# Side-chain replacements in a minibinder for a Chitinophaga DUF2750 protein

The target is a DUF2750 domain-containing protein from Chitinophaga.

Target sequence: MVNQNYKINQKEIDSLINSSPETRFEYAVKRIADWEKVWTIVDDAGNIGMLTDEAKNVIFPLWPFEEFAKLCCKDEFQRFKPLAIELSEFLENYLPDYEKKGYKFSVLPLPTGKGEIMEISMFKVALDSELDRIE

Starting binder sequence: SIELDDLEIETKKNGRERVIRVKRLPDPEQDEDDDEPTENDTYTVLVTYKETGNADLYEGTAEEVYALLAKLLAEQ

Predicted complex (target, then binder):
């Protein structure tokens, strides 16, 4: 269950805005494992908003909560909206397709920075470890 | 004919610089030694906005990509 207590949520948000990409990654993995949902952003046609870097990678952005994804729905993404993906569907359908295509992940990007950019296999290892820990 | 695979075009939209990149997707049923494009090949078109690093990703056949490119290049 997403904690909606304003005091807790605002402290959490503020802490993450100023945190390193590694800290955001660790937080996101735990929350995704707990709530079994991954958030991304899509337009009306179902196209996912992607990121890129100087190496020309295609980078899929993902968030643990809608509120973080919504912060990034600006500029070229202003008409995009958050989309929740059930974790089982994400792991079964999205991950294999993206891994085949050589895409990377950006975990909890914020307007201040793209977050931890990583190989999909590294995200899978971290998530599997967290899922094993909590059963 | 224009070669779609590895095509890269620099354009602008509303004063913002963007780069259009086209790549041919691997076809797992195609012989790895056969590098000739066919009308059934699938392509990705990545439209990257340089200032933000945001990107639009499209996927389609060569015919669909030609139509998309025409639309993108006509934008001001």
């Amino acid at each position: 269950m997403v904690n909606q207590n304003y005091k807790i949520n605002q402290k959490e948000i503020d802490s993450l805005i100023n945190s390193s990409p590694e800290t955001r990654f660790e937080y996101a993995v735990k929350r995704i494992a707990d709530w079994e949902k991954v958030w991304t952003i899509v337009d009306d046609a179902g196209n996912i908003g992607m990121l890129t870097d100087e190496a020309k990678n295609v980078i899929f952005p993902l968030w643990p909560f809608e509120e973080f994804a919504k912060l990034c729905c600006k500029d070229e993404f202003q008409r995009f909206k958050p989309l929740a993906i059930e974790l089982s569907e994400f792991l079964e359908n999205y991950l294999p397709d993206y891994e085949k295509k050589g895409y990377k992940f950006s975990v909890l990007p914020l307007p201040t920075g793209k977050g931890e950019i990583m190989e999909i296999s590294m995200f899978k290892v971290a998530l599997d470890s967290e899922l094993d820990r909590i059963e | 004919s224009i070669e779609l695979d590895d095509l890269e075009i620099e354009t602008k939209k509303n004063g913002r610089e963007r780069v259009i990149r086209v790549k041919r997707l691997p076809d797992p049923e195609q012989d790895e030694d056969d590098d000739e494009p066919t009308e059934n090949d699938t392509y990705t078109v990545l439209v990257t906005y340089k200032e933000t690093g945001n990107a639009d990703l499209y996927e389609g056949t060569a015919e669909e990509v030609y139509a998309l490119l025409a639309k993108l290049l006509a934008e001001q």

All structures here are computed, and every verdict on binding is a prediction from a modelled interface, not a measurement.

## The binder loop and its flanking strands

Step 1 makes the replacement Thr52→Tyr in the loop between binder strands 3 and 4, and predicted affinity falls. Threonine rests against target Asp75 and hydrogen-bonds to target Glu76, while the tyrosine variant has no reliable placement on the target. Tyrosine also carries a hydroxyl, but probably too far from the backbone to make the same bond. The starting design remains the incumbent, the best so far.

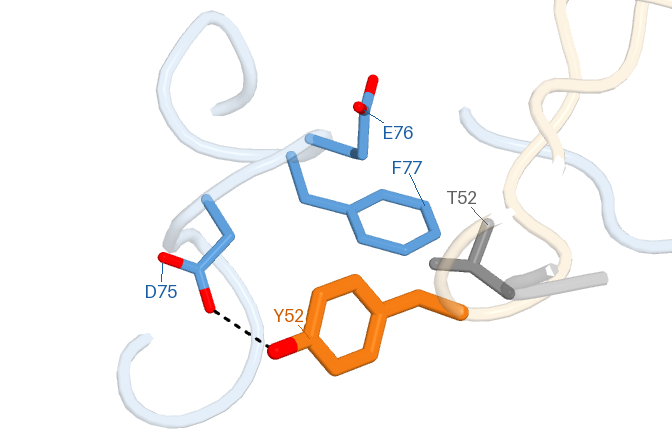
Binder Thr52→Tyr beside target Asp75, Glu76 and Phe77, with the old side chain gray, the new one orange and target residues blue. Only one of the repeated predictions is pictured each time, with dashes for its possible hydrogen bonds; the text counts only contacts that most of the models share.

Step 2, Thr48→Lys on binder strand 3, is predicted to impair binding. The original side chain lies against the target's own Thr52; with lysine, the arrangement of the complex becomes uncertain. A long, charged chain may be a poor substitute for a compact residue that favors strands.

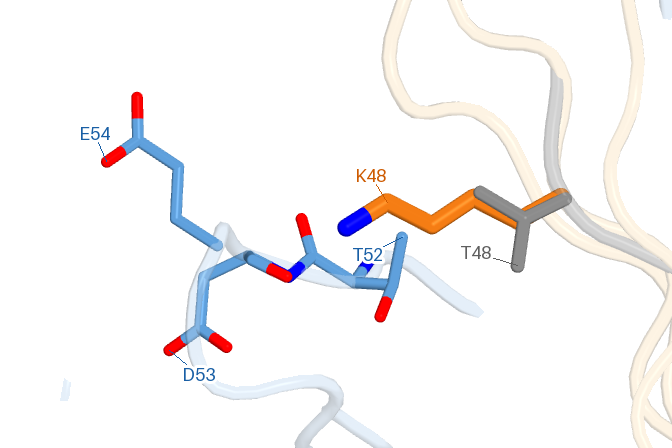
Binder Thr48→Lys, overlaid on the incumbent's pose, near target Thr52, Asp53 and Glu54.

In step 3, Gly53→Met on binder strand 4, the modelled interaction gets weaker. Glycine shares a main-chain hydrogen bond with target Thr52, and the variant yields no dependable contacts to compare. Where two backbones approach this closely, there may be little room for a side chain.

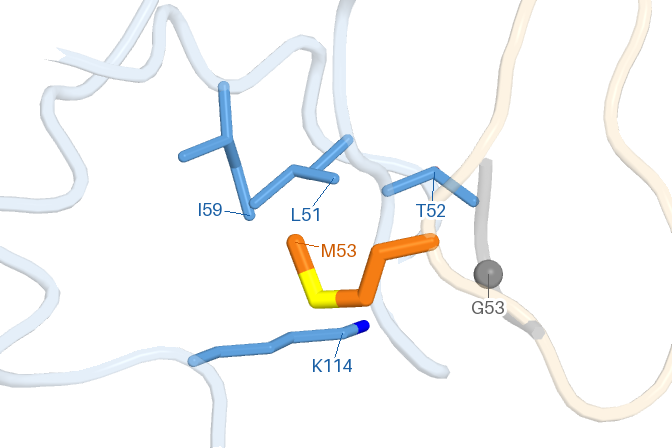
Binder Gly53→Met, overlaid on the incumbent's pose, with target Leu51, Thr52, Ile59 and Lys114.

Step 4 tries Tyr49→Arg on binder strand 3, and predicted affinity drops. The tyrosine leans on target Glu76. Arginine could in principle form a salt bridge there, yet no well-defined complex emerges, which suggests that the ring's packing is worth more than an opposite charge.

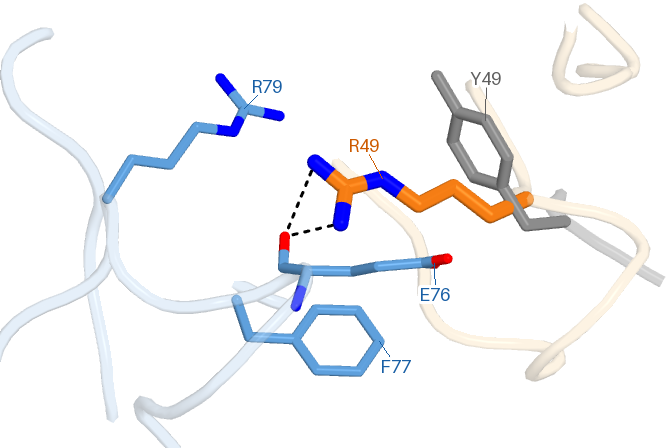
Binder Tyr49→Arg with target Glu76, Phe77 and Arg79.

With Asn54→Arg on binder strand 4, step 5 weakens the modelled interaction. Asparagine hydrogen-bonds to target Glu76 and nestles against both that residue and Phe77 in the same target loop. Where arginine would sit is unresolved, but it is plausibly too long for a space that suits a short amide.

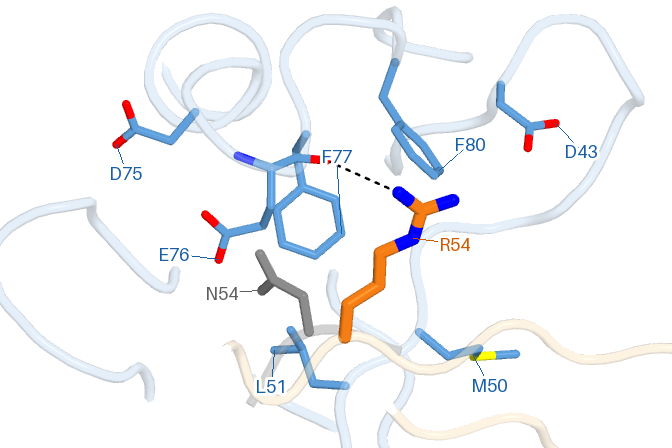
Binder Asn54→Arg among target Asp43, Met50, Leu51, Asp75, Glu76, Phe77 and Phe80.

Step 6 makes Gly53→Gln in the binder, which is predicted to impair binding. Glycine's backbone bond to target Thr52 gives way to an uncertain docking. Polar glutamine and nonpolar methionine both do worse, so the likely issue is size or backbone geometry. The starting design is still the incumbent.

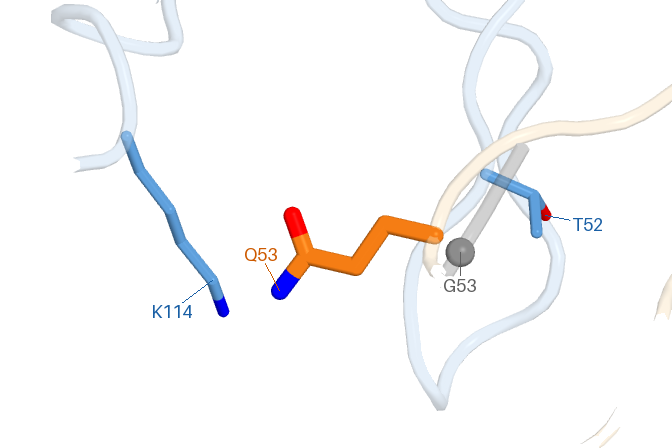
Binder Gly53→Gln next to target Thr52 and Lys114.

## Across strand 2, strand 4 and the loop

Step 7 tries Leu25→Tyr on binder strand 2, and predicted affinity rises sharply. Both side chains lie against target Lys101, but a flat ring may cover the lysine's hydrocarbon stem better than leucine does.

Contacts also shift elsewhere. Binder Gly53 gains a further hydrogen bond from its backbone to target Thr52, and binder Leu57 now pairs its backbone with that of target Ile48, while binder Thr52 loses its packing against target Asp75. Part of the gain may therefore come from strand 4 seating better along the target's strand. Tyr25 is carried forward in the new incumbent.

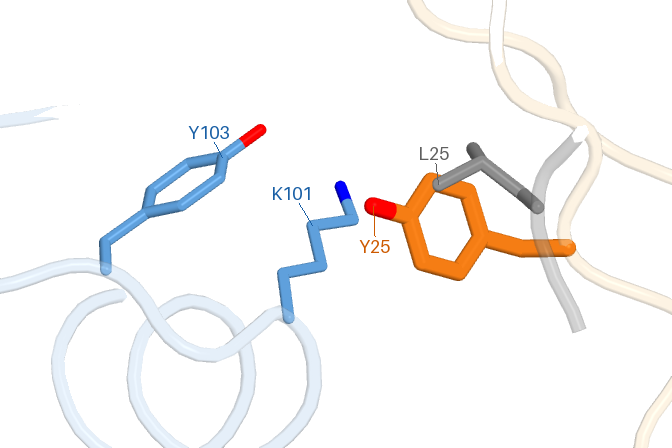
Binder Leu25→Tyr with target Lys101 and Tyr103.

In step 8, Asn54→Ala on binder strand 4, the modelled interaction gets much weaker. Alanine lacks the amide that bonds to target Glu76 and offers less surface to target Phe77, and the variant cannot be placed with confidence. Since shortening hurts as well as lengthening, asparagine's own contacts appear to matter.

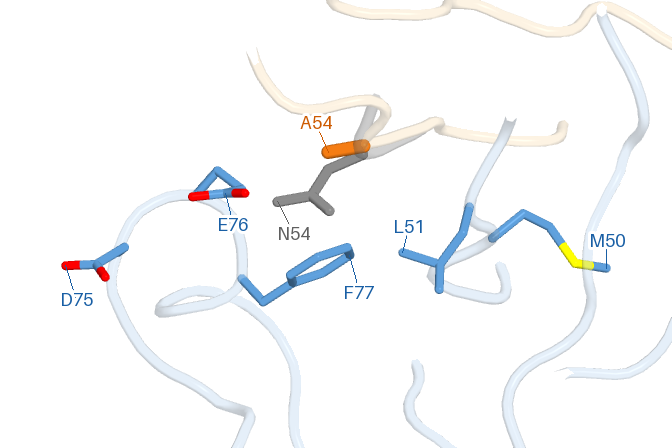
Binder Asn54→Ala near target Met50, Leu51, Asp75, Glu76 and Phe77.

Step 9, Tyr58→Glu on binder strand 4, is predicted to impair binding severely. In the incumbent the ring sits against target Asn47, whereas the glutamate variant has no settled binding mode. The replacement removes a broad packing surface and may also bring negative charge uncomfortably near target Asp43.

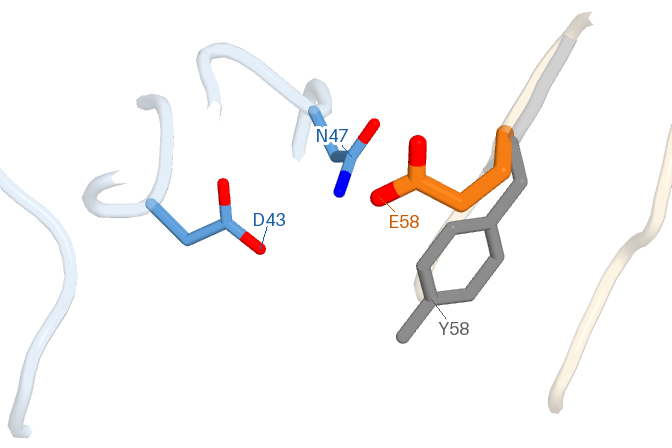
Binder Tyr58→Glu, overlaid on the incumbent's pose, beside target Asp43 and Asn47.

Step 10 makes Tyr25→Glu on binder strand 2, and predicted affinity falls steeply. Tyrosine's partner is target Lys101, so an acid looks reasonable on paper, but no trustworthy complex results. Taken together, leucine, tyrosine and glutamate suggest that this position rewards broad packing more than charge pairing.

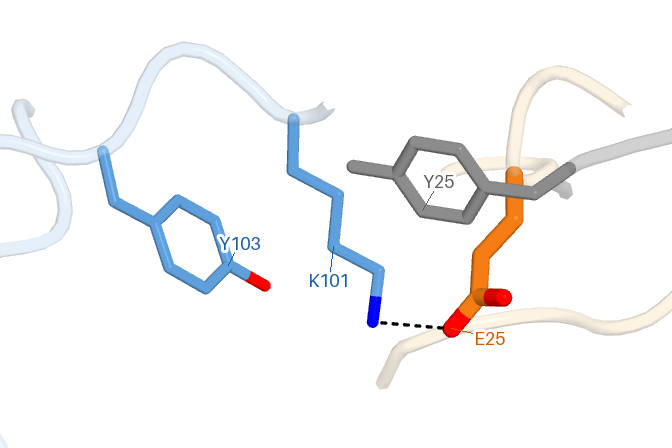
Binder Tyr25→Glu with target Lys101 and Tyr103.

With Asn54→Asp in the binder, step 11 greatly weakens the modelled interaction. Aspartate has nearly the same shape, but it cannot donate a side-chain hydrogen bond to target Glu76 and would set one negative charge beside another. Its actual contacts are unclear, though the results at this position all fit a need for a short, neutral donor.

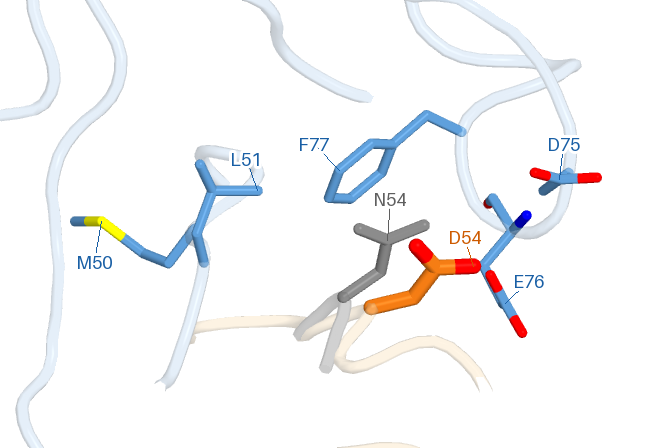
Binder Asn54→Asp, overlaid on the incumbent's pose, with target Met50, Leu51, Asp75, Glu76 and Phe77.

Step 12 puts Thr52→Lys in the binder loop, and predicted affinity falls a long way. In the incumbent, threonine both touches and hydrogen-bonds to target Glu76. Lysine complements that charge, yet its variant finds no convincing fit. As with tyrosine here, the polar group probably reaches too far to stand in for threonine's hydroxyl.

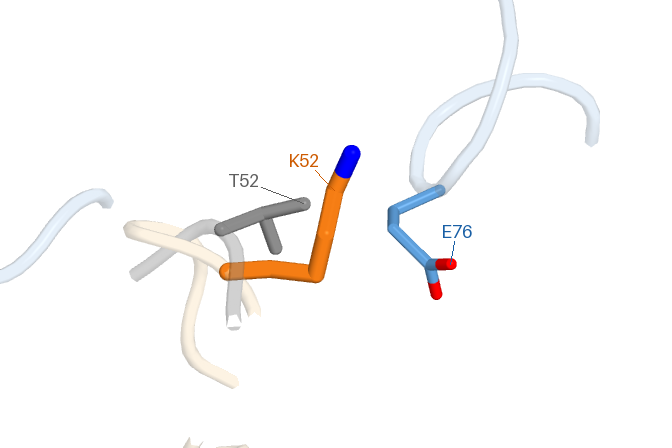
Binder Thr52→Lys beside target Glu76.

## Along the strand 4 edge

Step 13, Glu59→Pro in the binder, is predicted to impair binding heavily. Glutamate forms a salt bridge with target Lys101 while lying close to the like-charged target Asp97; the proline variant's position is indeterminate. Besides removing the charge, proline restricts the backbone and lacks an amide hydrogen, so it may distort the strand that pairs with the target.

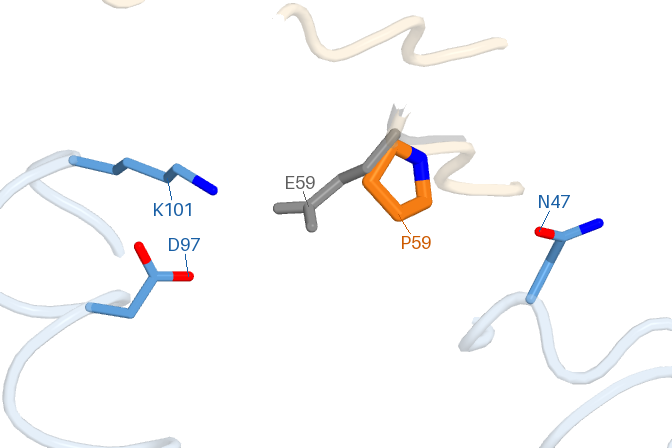
Binder Glu59→Pro, overlaid on the incumbent's pose, near target Asn47, Asp97 and Lys101.

In step 14, binder Ala55→Lys, the modelled interaction becomes far weaker. Alanine makes a main-chain hydrogen bond with target Met50 and tucks against the same residue. No reliable geometry is obtained for lysine, which would presumably crowd the paired strands and put a charge against a nonpolar surface.

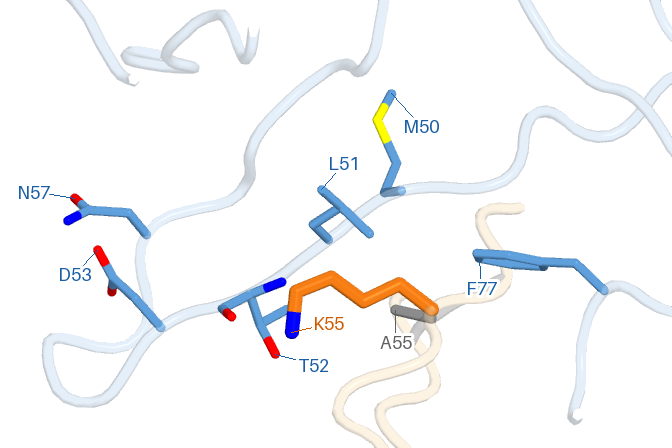
Binder Ala55→Lys, overlaid on the incumbent's pose, among target Met50, Leu51, Thr52, Asp53, Asn57 and Phe77.

Step 15 tries Leu57→Ile in the binder, and predicted affinity drops sharply. Leucine fits against target Met50 and Tyr103 while its backbone bonds to target Ile48. Isoleucine is the same size but branches closer to the backbone, which might spoil that fit. The variant's placement is too uncertain for contacts to explain so large a loss, and the step 7 design remains the incumbent.

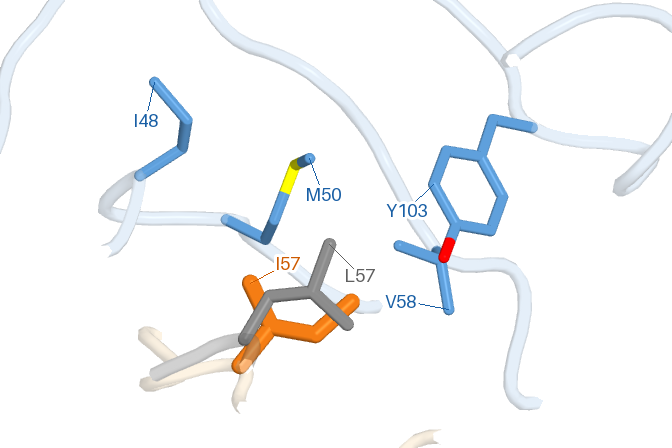
Binder Leu57→Ile with target Ile48, Met50, Val58 and Tyr103.

In step 16, binder Asp56→Val, the modelled interaction gets much stronger. Aspartate only grazes target Ile48, Phe77 and Phe80, whereas valine settles against Phe80. Elsewhere, binder Leu46 gains contact with target Met50, and binder Arg21 stops pressing against target Lys56, although those positive charges remain close.

The likely explanation is that a nonpolar patch now has a nonpolar partner, in place of a carboxylate that prefers water. Valine also favors strand conformations and may steady the pairing edge. Val56 joins Tyr25 in the new incumbent.

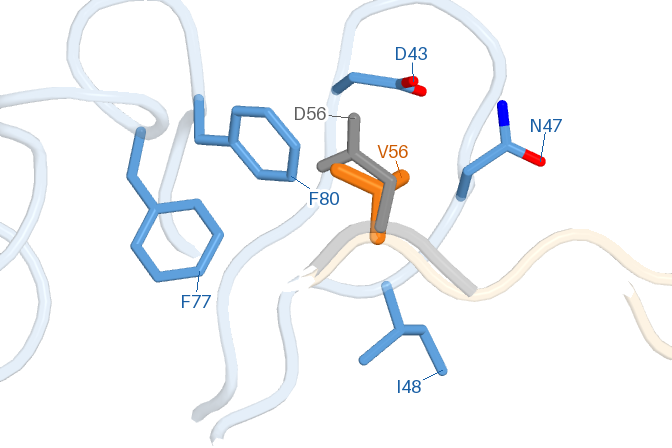
Binder Asp56→Val among target Asp43, Asn47, Ile48, Phe77 and Phe80.

Step 17, Glu59→Arg in the binder, leaves predicted affinity essentially unchanged. Arginine makes no consistent contact with the target, so the salt bridge to target Lys101 disappears along with the repulsion from target Asp97. Those effects may roughly cancel, which would also point to the backbone as proline's problem here. The incumbent keeps Glu59.

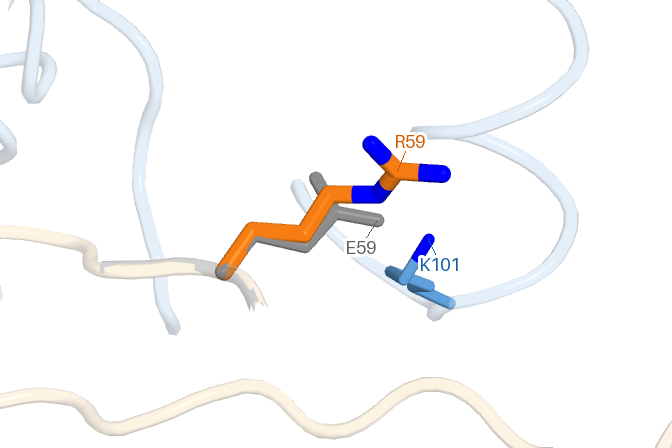
Binder Glu59→Arg near target Lys101.

## The whole interface

The best design of the series is the step 16 variant, carrying Leu25→Tyr and Asp56→Val. It is predicted to bind far better than the start, and its interface is modelled with confidence.

Final binder sequence: SIELDDLEIETKKNGRERVIRVKRYPDPEQDEDDDEPTENDTYTVLVTYKETGNAVLYEGTAEEVYALLAKLLAEQ

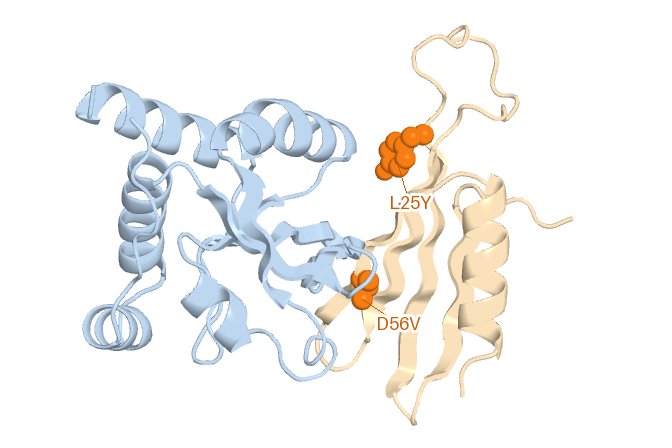
The final complex, with the target pale blue, the binder pale orange and the changed side chains, Tyr25 and Val56, as orange spheres.

The predictions favor a binder that lays a strand alongside the target's, with the backbones of binder Gly53, Ala55 and Leu57 bonded to target Thr52, Met50 and Ile48, respectively. Among the residues tried, this edge does best with glycine at 53, a small side chain at 55, nonpolar valine at 56 facing target Phe80, and leucine at 57 against target Met50 and Tyr103.

Around that edge, they favor aromatic rings at binder positions 25, 49 and 58, against target Lys101, Glu76 and Asn47, and a compact threonine at binder position 48. Target Glu76 is best served by short, neutral hydrogen-bond donors, binder Thr52 and Asn54. Binder position 59 accepts either charge.

The predictions argue against bulk where the backbones meet, proline in the pairing strand, and an acid facing the target's nonpolar patch. They also disfavor giving up a well-fitted neutral side chain simply to put an opposite charge near target Glu76 or Lys101.